Antibody substitutions against a TPM domain-containing protein

A glutamine on a helix marks this site on a TPM domain-containing protein from Bacteroidota, hydrogen bonding to the backbone of the starting antibody Fv. Every structure and binding outcome here is computed rather than measured.

Target sequence: MAEKLFSKADRDIIIGAIRNAEKKTSGEIQVHIENHCKGDVLDRAAEVFEKLKMHKTAQRNAVLFYLAVLDHKFAILGDAGINQVVPKDFWENIKEEMLVHFKTKAYTEGLRIGIEMSGKQLQQHFPYDHEGDINELPDEISFE

Starting design: VH: QVQLQESGPGLVKPSETLSLTCTVSGFSLGGRILHWVRQAPGKGLEWLGVIYPNGRTSYNTPFTSRLTISVDTSKNQFSLKLSSVTAADTAVYYCARLDYDAEDHWGQGTLVTVSS VL: EIVLTQSPDFQSVTPKEKVTITCRASQSVYKILHWYQQKPDQSPKLLIKHSKKQASGIPSRFSGSGSGTDFTLTINSLEAEDAATYYCQQVYDGPLTFGQGTKLEIK

A model of the two together, with the target as the first chain:
């Protein structure tokens, strides 16, 4: 189980990063971790996105961080409300920085950094709105 | 192609409000995120603030009490108002798209002189 | 606020020499740093985005490097038209900030 690769301290770091990023942006962030990716990583990430009902946010503003730990595959998938606004290469620097850490098996730090960077970068397109933003997705990590 | 052009009076009296307009045109409409930057004569670039797609603004700390950035979407125009100006506000004022798209877009800049 | 400090403030240079300008950030901006060239009476012009990616139409003699807090703009074989003021800018976190500028003049 992928869950066994992440201690309580590791999970607290990742969940804390999600909560901190969501204070900066109206984007809704969720993390899914599993051991193996069956087939193409983007196809699997899209399947997980649907299973977690991330497409059902009112503003279509969910972001999935997907990691297949043992297959060394990862993806970041934004919904239509994100993708229609941000540049095509928006995620490239974030993915590059995460990969630096994943290559040394520092998965928790890679996720923490990717989420932190995403909060600050998304803020420049979707700043958090204290008056109108409702947290629609759980902050807990999804494991399979 | 996106083009930006600043306009407004070149001379403003001390204690009055500096008011500028930025008009955006072109096929690629990035005008909902717009930054204002200024440059005093012989000095460096100073970021003033930004307006986001949801209408929120963020201002550089020294300007929070004096600066208003707004948008008129029907005219594809952005505005800057800086109240209570002094000679220290004399500068070239730029509107710009400073996001990390493939290319930044800057206006030509407009000189505003604050003098009695 | 992330402070960017450039070095040198000013440099007098000979054509065809290699010129190096540095930018140090007060905290990590990862690779999310840009370089601008500004000639007298002109708007700034983007040279390098995201630390090392050349902007469209920029001559190959301009290159950038660095990550985290330390960044470098390099001009290989300087040309007379490169006399200008150069600014680094971070766009990682608000407020957006510029370095103080580096002025290059031709000897």
């Amino acid at each position: 189980m992928a869950e066994k690769l992440f201690s309580k301290a590791d999970r607290d770091i990742i969940i804390g990063a999600i909560r901190n990023a969501e204070k900066k942006t109206s984007g809704e962030i969720q993390v899914h971790i599993e051991n193996h990716c069956k087939g193409d990583v983007l196809d699997r990430a899209a399947e997980v996105f649907e299973k977690l009902k991330m497409h059902k946010t009112a503003q279509r503003n969910a972001v999935l961080f997907y990691l297949a730990v043992l297959d060394h595959k990862f993806a970041i998938l934004g919904d239509a409300g994100i993708n229609q606004v941000v540049p095509k290469d928006f995620w490239e620097n974030i993915k590059e920085e995460m990969l630096v850490h994943f290559k040394t098996k520092a998965y928790t730090e890679g996720l923490r950094i990717g989420i932190e960077m995403s909060g600050k970068q998304l803020q420049q397109h979707f700043p958090y709105d204290h008056e109108g933003d409702i947290n629609e997705l759980p902050d807990e990590i999804s494991f399979e | 192609q996106v083009q930006l052009q600043e306009s407004g009076p070149g001379l403003v009296k001390p204690s009055e409000t500096l008011s500028l307009t930025c008009t955006v045109s072109g096929f690629s409409l990035g005008g909902r995120i717009l930054h204002w930057v200024r440059q005093a004569p012989g000095k460096g670039l100073e970021w003033l603030g930004v307006i986001y797609p949801n209408g929120r603004t963020s201002y550089n700390t020294p300007f929070t009490s004096r600066l208003t950035i707004s948008v008129d979407t029907s005219k594809n125009q952005f505005s800057l108002k800086l109240s209570s100006v002094t000679a220290a506000d004399t500068a070239v004022y730029y509107c710009a798209r400073l996001d990390y798209d493939a290319e930044d877009h800057w206006g030509q800049g407009t000189l505003v002189t604050v003098s009695s | 606020e992330i402070v960017l400090t450039q070095s040198p403030d000013f440099q007098s240079v000979t054509p065809k020499e290699k010129v190096t300008i540095t930018c140090r950030a007060s905290q990590s901006v990862y690779k999310i740093l840009h370089w601008y060239q500004q000639k007298p009476d002109q708007s700034p012009k983007l040279l390098i985005k995201h630390s090392k990616k050349q902007a469209s139409g920029i001559p190959s003699r301009f290159s950038g490097s660095g990550s985290g807090t330390d960044f470098t703009l390099t001009i290989n074989s300087l040309e007379a038209e490169d006399a200008a003021t150069y600014y680094c800018q971070q766009v990682y976190d608000g407020p957006l900030t510029f370095g103080q500028g580096t002025k290059l003049e031709i000897k």

The prefixes H: and L: mark the binder's heavy and light chains, each numbered sequentially. Unprefixed residues belong to the target. Each variant is made from and compared with the running best, initially the starting design.

1. Should I prioritize S to A at position L:51? No, predicted binding falls. This CDR-L2 serine has no steady contact with the target, and the alanine variant cannot be placed reliably, so contacts leave the drop unexplained.

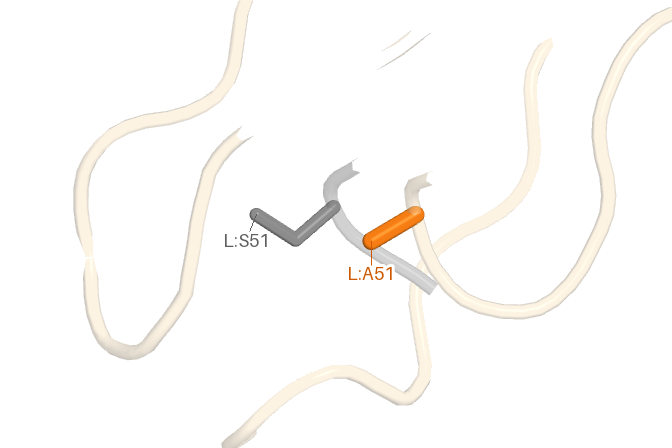
S to A at L:51, with the old side chain gray and the new orange; target residues, blue in other close-ups, are too distant to draw. Only one of the repeated predictions is pictured each time, with dashes for its possible hydrogen bonds; the discussion ignores those that don't recur across predictions.

2. Is binding lower or higher after Y to I at position L:30? Lower, by prediction. The CDR-L1 tyrosine rests against E97, I113 and M117 and hydrogen bonds to E116. The variant's pose is uncertain, but isoleucine probably lacks the reach for that surface, and it has no hydroxyl.

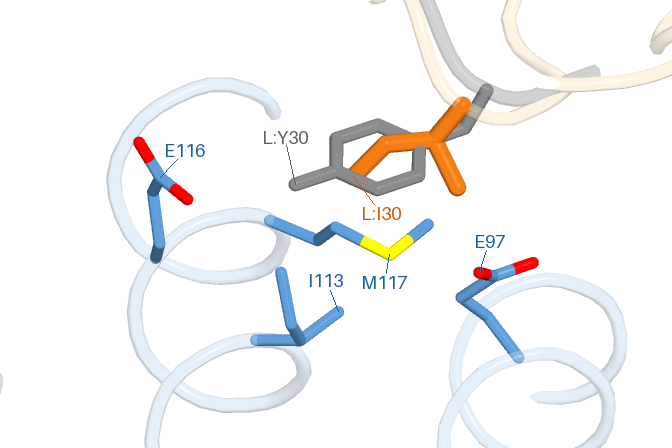
Y to I at L:30, with target E97, I113, E116 and M117.

3. Is Y to N at position L:92 neutral for binding? No, it is predicted to be detrimental. This CDR-L3 tyrosine covers M117 and K120 while its backbone hydrogen bonds to Q121 and Q124. No dependable pose emerges for asparagine, which may be too small and polar to replace the ring.

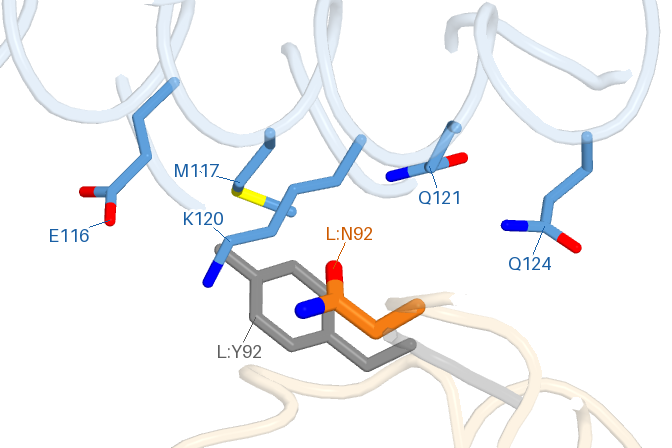
Y to N at L:92, with target M117, K120, Q121 and Q124.

4. Does I to P at position L:32 deserve priority? No, expected binding falls. The CDR-L1 isoleucine touches Q121, while the proline variant's placement is unclear. Proline restricts the backbone and may distort the loop.

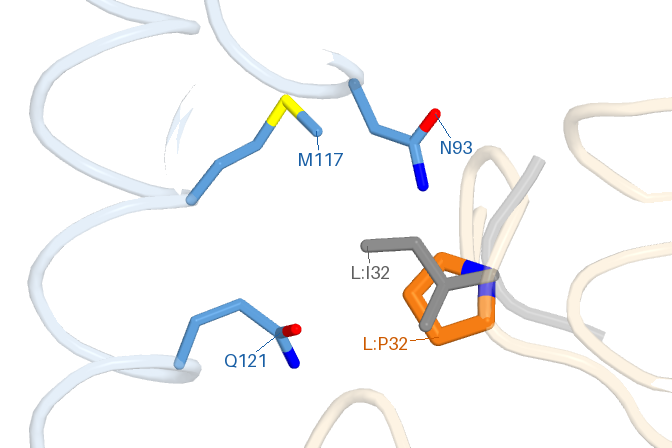
I to P at L:32, with target N93, M117 and Q121.

5. Is binding lower or higher after Y to W at position L:92? Computed binding is lower. Without a trustworthy pose, the fate of tyrosine's contacts with M117 and K120 is unknown. Since both asparagine and tryptophan fall short, the spot seems to suit tyrosine's particular size and shape.

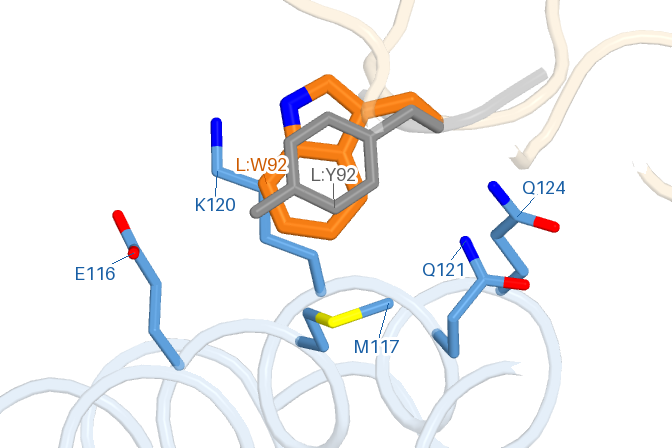
Y to W at L:92, with target M117, K120, Q121 and Q124.

6. Is Y to H at position H:100 a neutral substitution? No, the predicted benefit is large, and this becomes the running best. The CDR-H3 tyrosine only grazes P87, Q121 and H125, whereas histidine settles against P87. The smaller ring may fit better beside this target loop, though that alone hardly explains so large a gain.

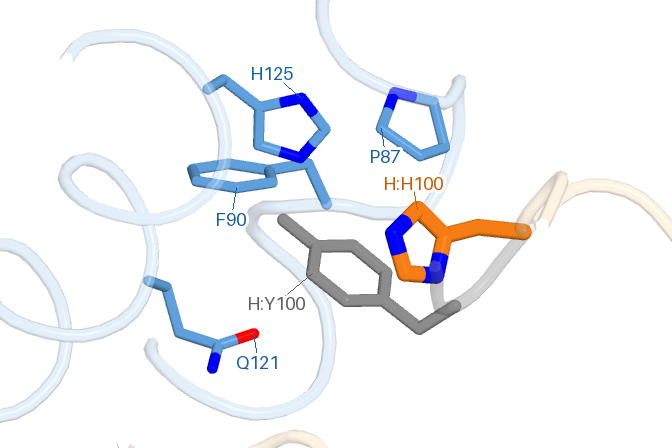
Y to H at H:100, with target P87, F90, Q121 and H125.

7. Should I prioritize D to S at position H:101? No, modelled binding falls. The CDR-H3 aspartate sits near D89, another negative charge. Serine removes that pairing and touches P87, but H:Y52 loses contact with H125. That loss may outweigh any relief from repulsion.

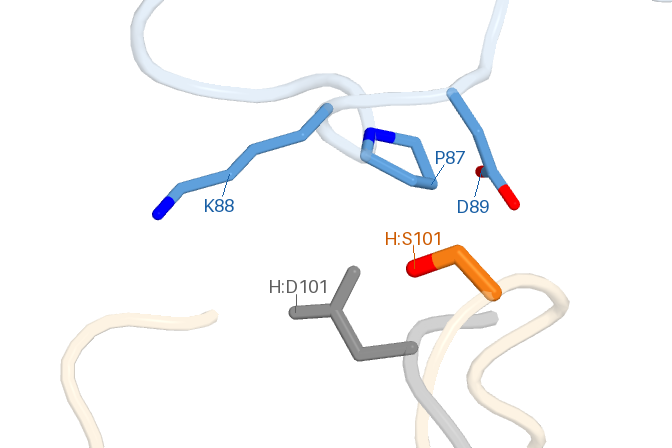
D to S at H:101, with target P87, K88 and D89.

8. Does binding go down or up after V to N at position L:91? Down, in the prediction. The CDR-L3 valine's backbone hydrogen bonds to Q121, and asparagine's reaches Q124 as well. These contacts do not explain the decline; perhaps a nonpolar side chain better supports the loop.

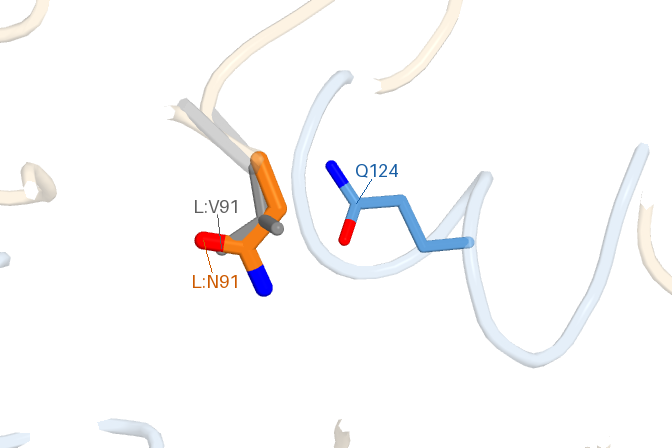
V to N at L:91, with target Q124.

9. Is I to F at position L:32 neutral? No, it benefits predicted binding and is carried forward. Isoleucine lies against N93 and Q121. Phenylalanine keeps these contacts and adds M117, although H:R56 loses touch with D129. The broad ring plausibly helps by covering methionine's nonpolar side chain.

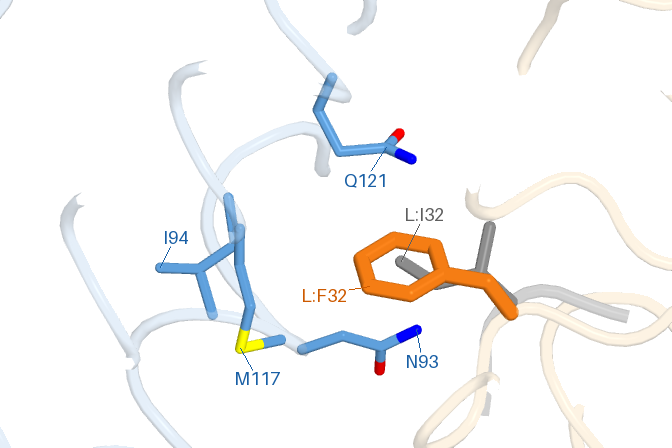
I to F at L:32, with target N93, I94, M117 and Q121.

10. Is there reason to prioritize D to T at position L:93? Not particularly; predicted binding is about the same, and the running best stands. Threonine keeps the CDR-L3 aspartate's contact with K120 but gives up the salt bridge, while H:R56 regains D129. Either the bridge adds little or the changes may offset each other.

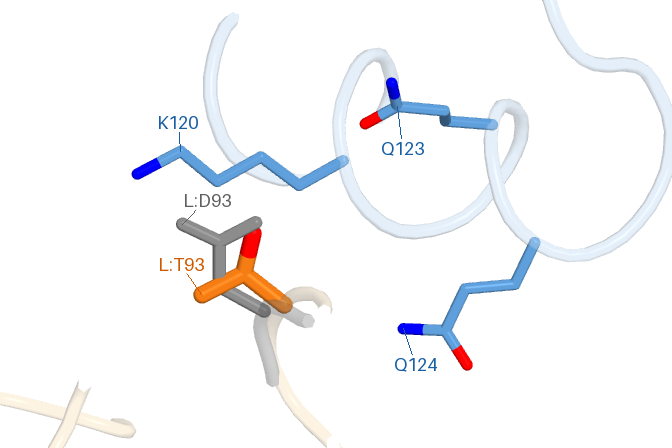
D to T at L:93, with target K120, Q123 and Q124.

11. Is binding lower or higher after G to I at position L:94? Higher, as computed, making this the running best. Glycine has no lasting target contact, whereas isoleucine reaches from CDR-L3 to Q123 and Q124. Elsewhere, H:R56 meets D129 and L:H50 leaves N93. The added side chain probably fills unused space along the helix.

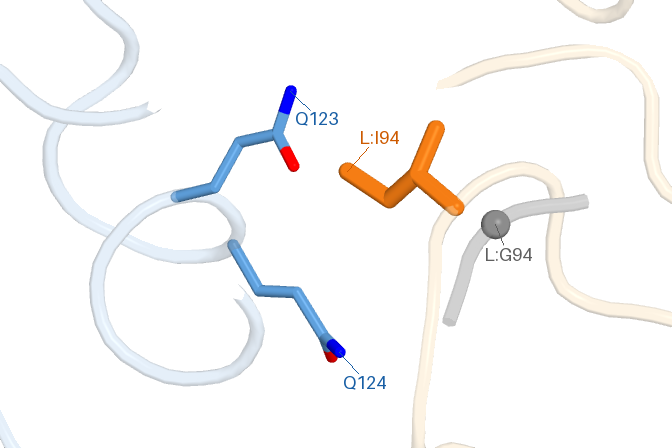
G to I at L:94, with target Q123 and Q124.

12. Is V to S at position L:91 neutral for binding? No, it is expected to be detrimental. The backbone bonds to Q121 and Q124 persist and L:H50 gains a hydrogen bond to N93, but L:I94 loses Q123. As with asparagine, a polar side chain may support the loop less well than valine.

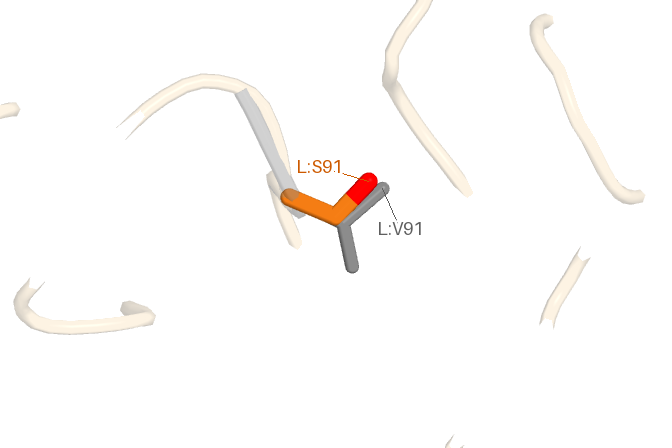
V to S at L:91, with no target residue near enough to draw.

13. Should I prioritize L to Y at position L:96? No, predicted binding falls sharply. The CDR-L3 leucine merely brushes Q124. Tyrosine presses against it, but Q124 loses its bond to the L:Y92 backbone and its contact with L:I94, and H:Y52 parts from H125. The bulkier ring appears to crowd out its neighbours.

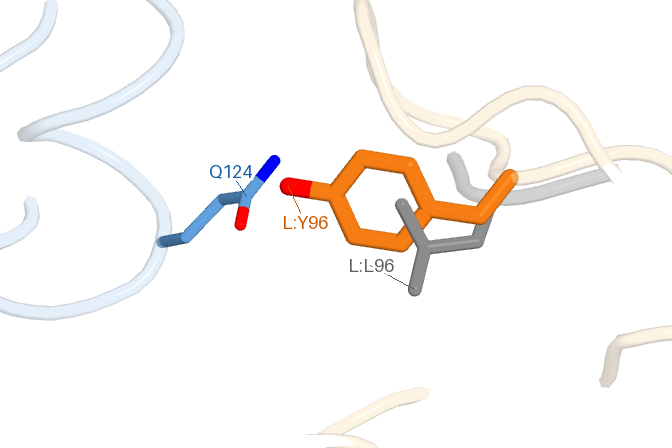
L to Y at L:96, with target Q124.

14. Is binding lower or higher after Y to N at position H:52? Modelled binding is higher, and the substitution is kept. The CDR-H2 tyrosine hydrogen bonds to the Q123 backbone and leans on Q124, H125 and P127. Asparagine instead bonds to the H125 backbone, while H:R56 gains a salt bridge with D133 and L:Y30 loses I113. The shorter side chain may let CDR-H2 sit better against the target's acidic loop.

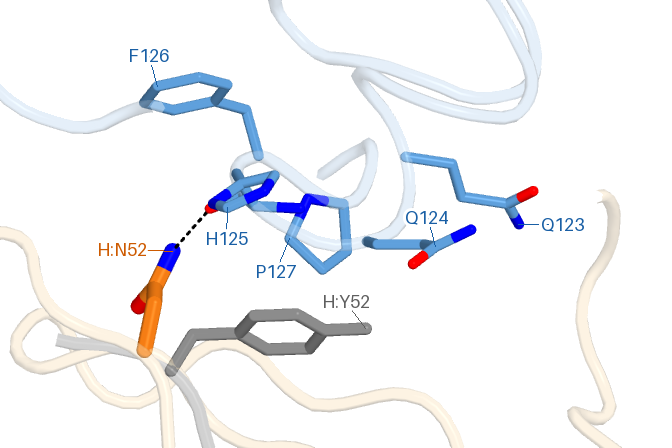
Y to N at H:52, with target Q123, Q124, H125 and P127.

The best design overall carries Y to N at H:52, Y to H at H:100, I to F at L:32 and G to I at L:94. Its predicted binding is far better than the start's, and its interface is modelled with confidence.

Final design: VH: QVQLQESGPGLVKPSETLSLTCTVSGFSLGGRILHWVRQAPGKGLEWLGVINPNGRTSYNTPFTSRLTISVDTSKNQFSLKLSSVTAADTAVYYCARLDHDAEDHWGQGTLVTVSS VL: EIVLTQSPDFQSVTPKEKVTITCRASQSVYKFLHWYQQKPDQSPKLLIKHSKKQASGIPSRFSGSGSGTDFTLTINSLEAEDAATYYCQQVYDIPLTFGQGTKLEIK

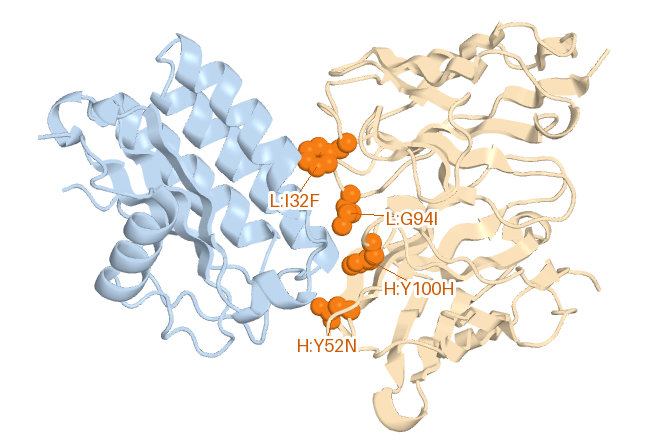
The final complex, with the target pale blue, the binder pale orange and side chains that differ from the start as orange spheres.

What does this target want from a binder? Around M117, the predictions favor aromatic rings: tyrosine at L:30 and L:92, and phenylalanine at L:32. Further along the helix, they favor nonpolar L:V91, whose backbone bonds to Q121 and Q124, and L:I94 against Q123 and Q124. Toward the target's loops, they prefer side chains smaller than tyrosine, with H:H100 on P87 and H:N52 bonding to the backbone of H125, a residue H:I33 also touches.

Complementary charges complete the modelled interface: L:K31 with E96, L:K49 and L:K53 with D89, and H:R56 with D129 and D133. L:D93 pairs with K120, though threonine does about as well. The predictions disfavor polar replacements at L:91, isoleucine at L:30, proline at L:32, alanine at L:51, asparagine or tryptophan at L:92, serine at H:101 and, most strongly, a bulky tyrosine at L:96.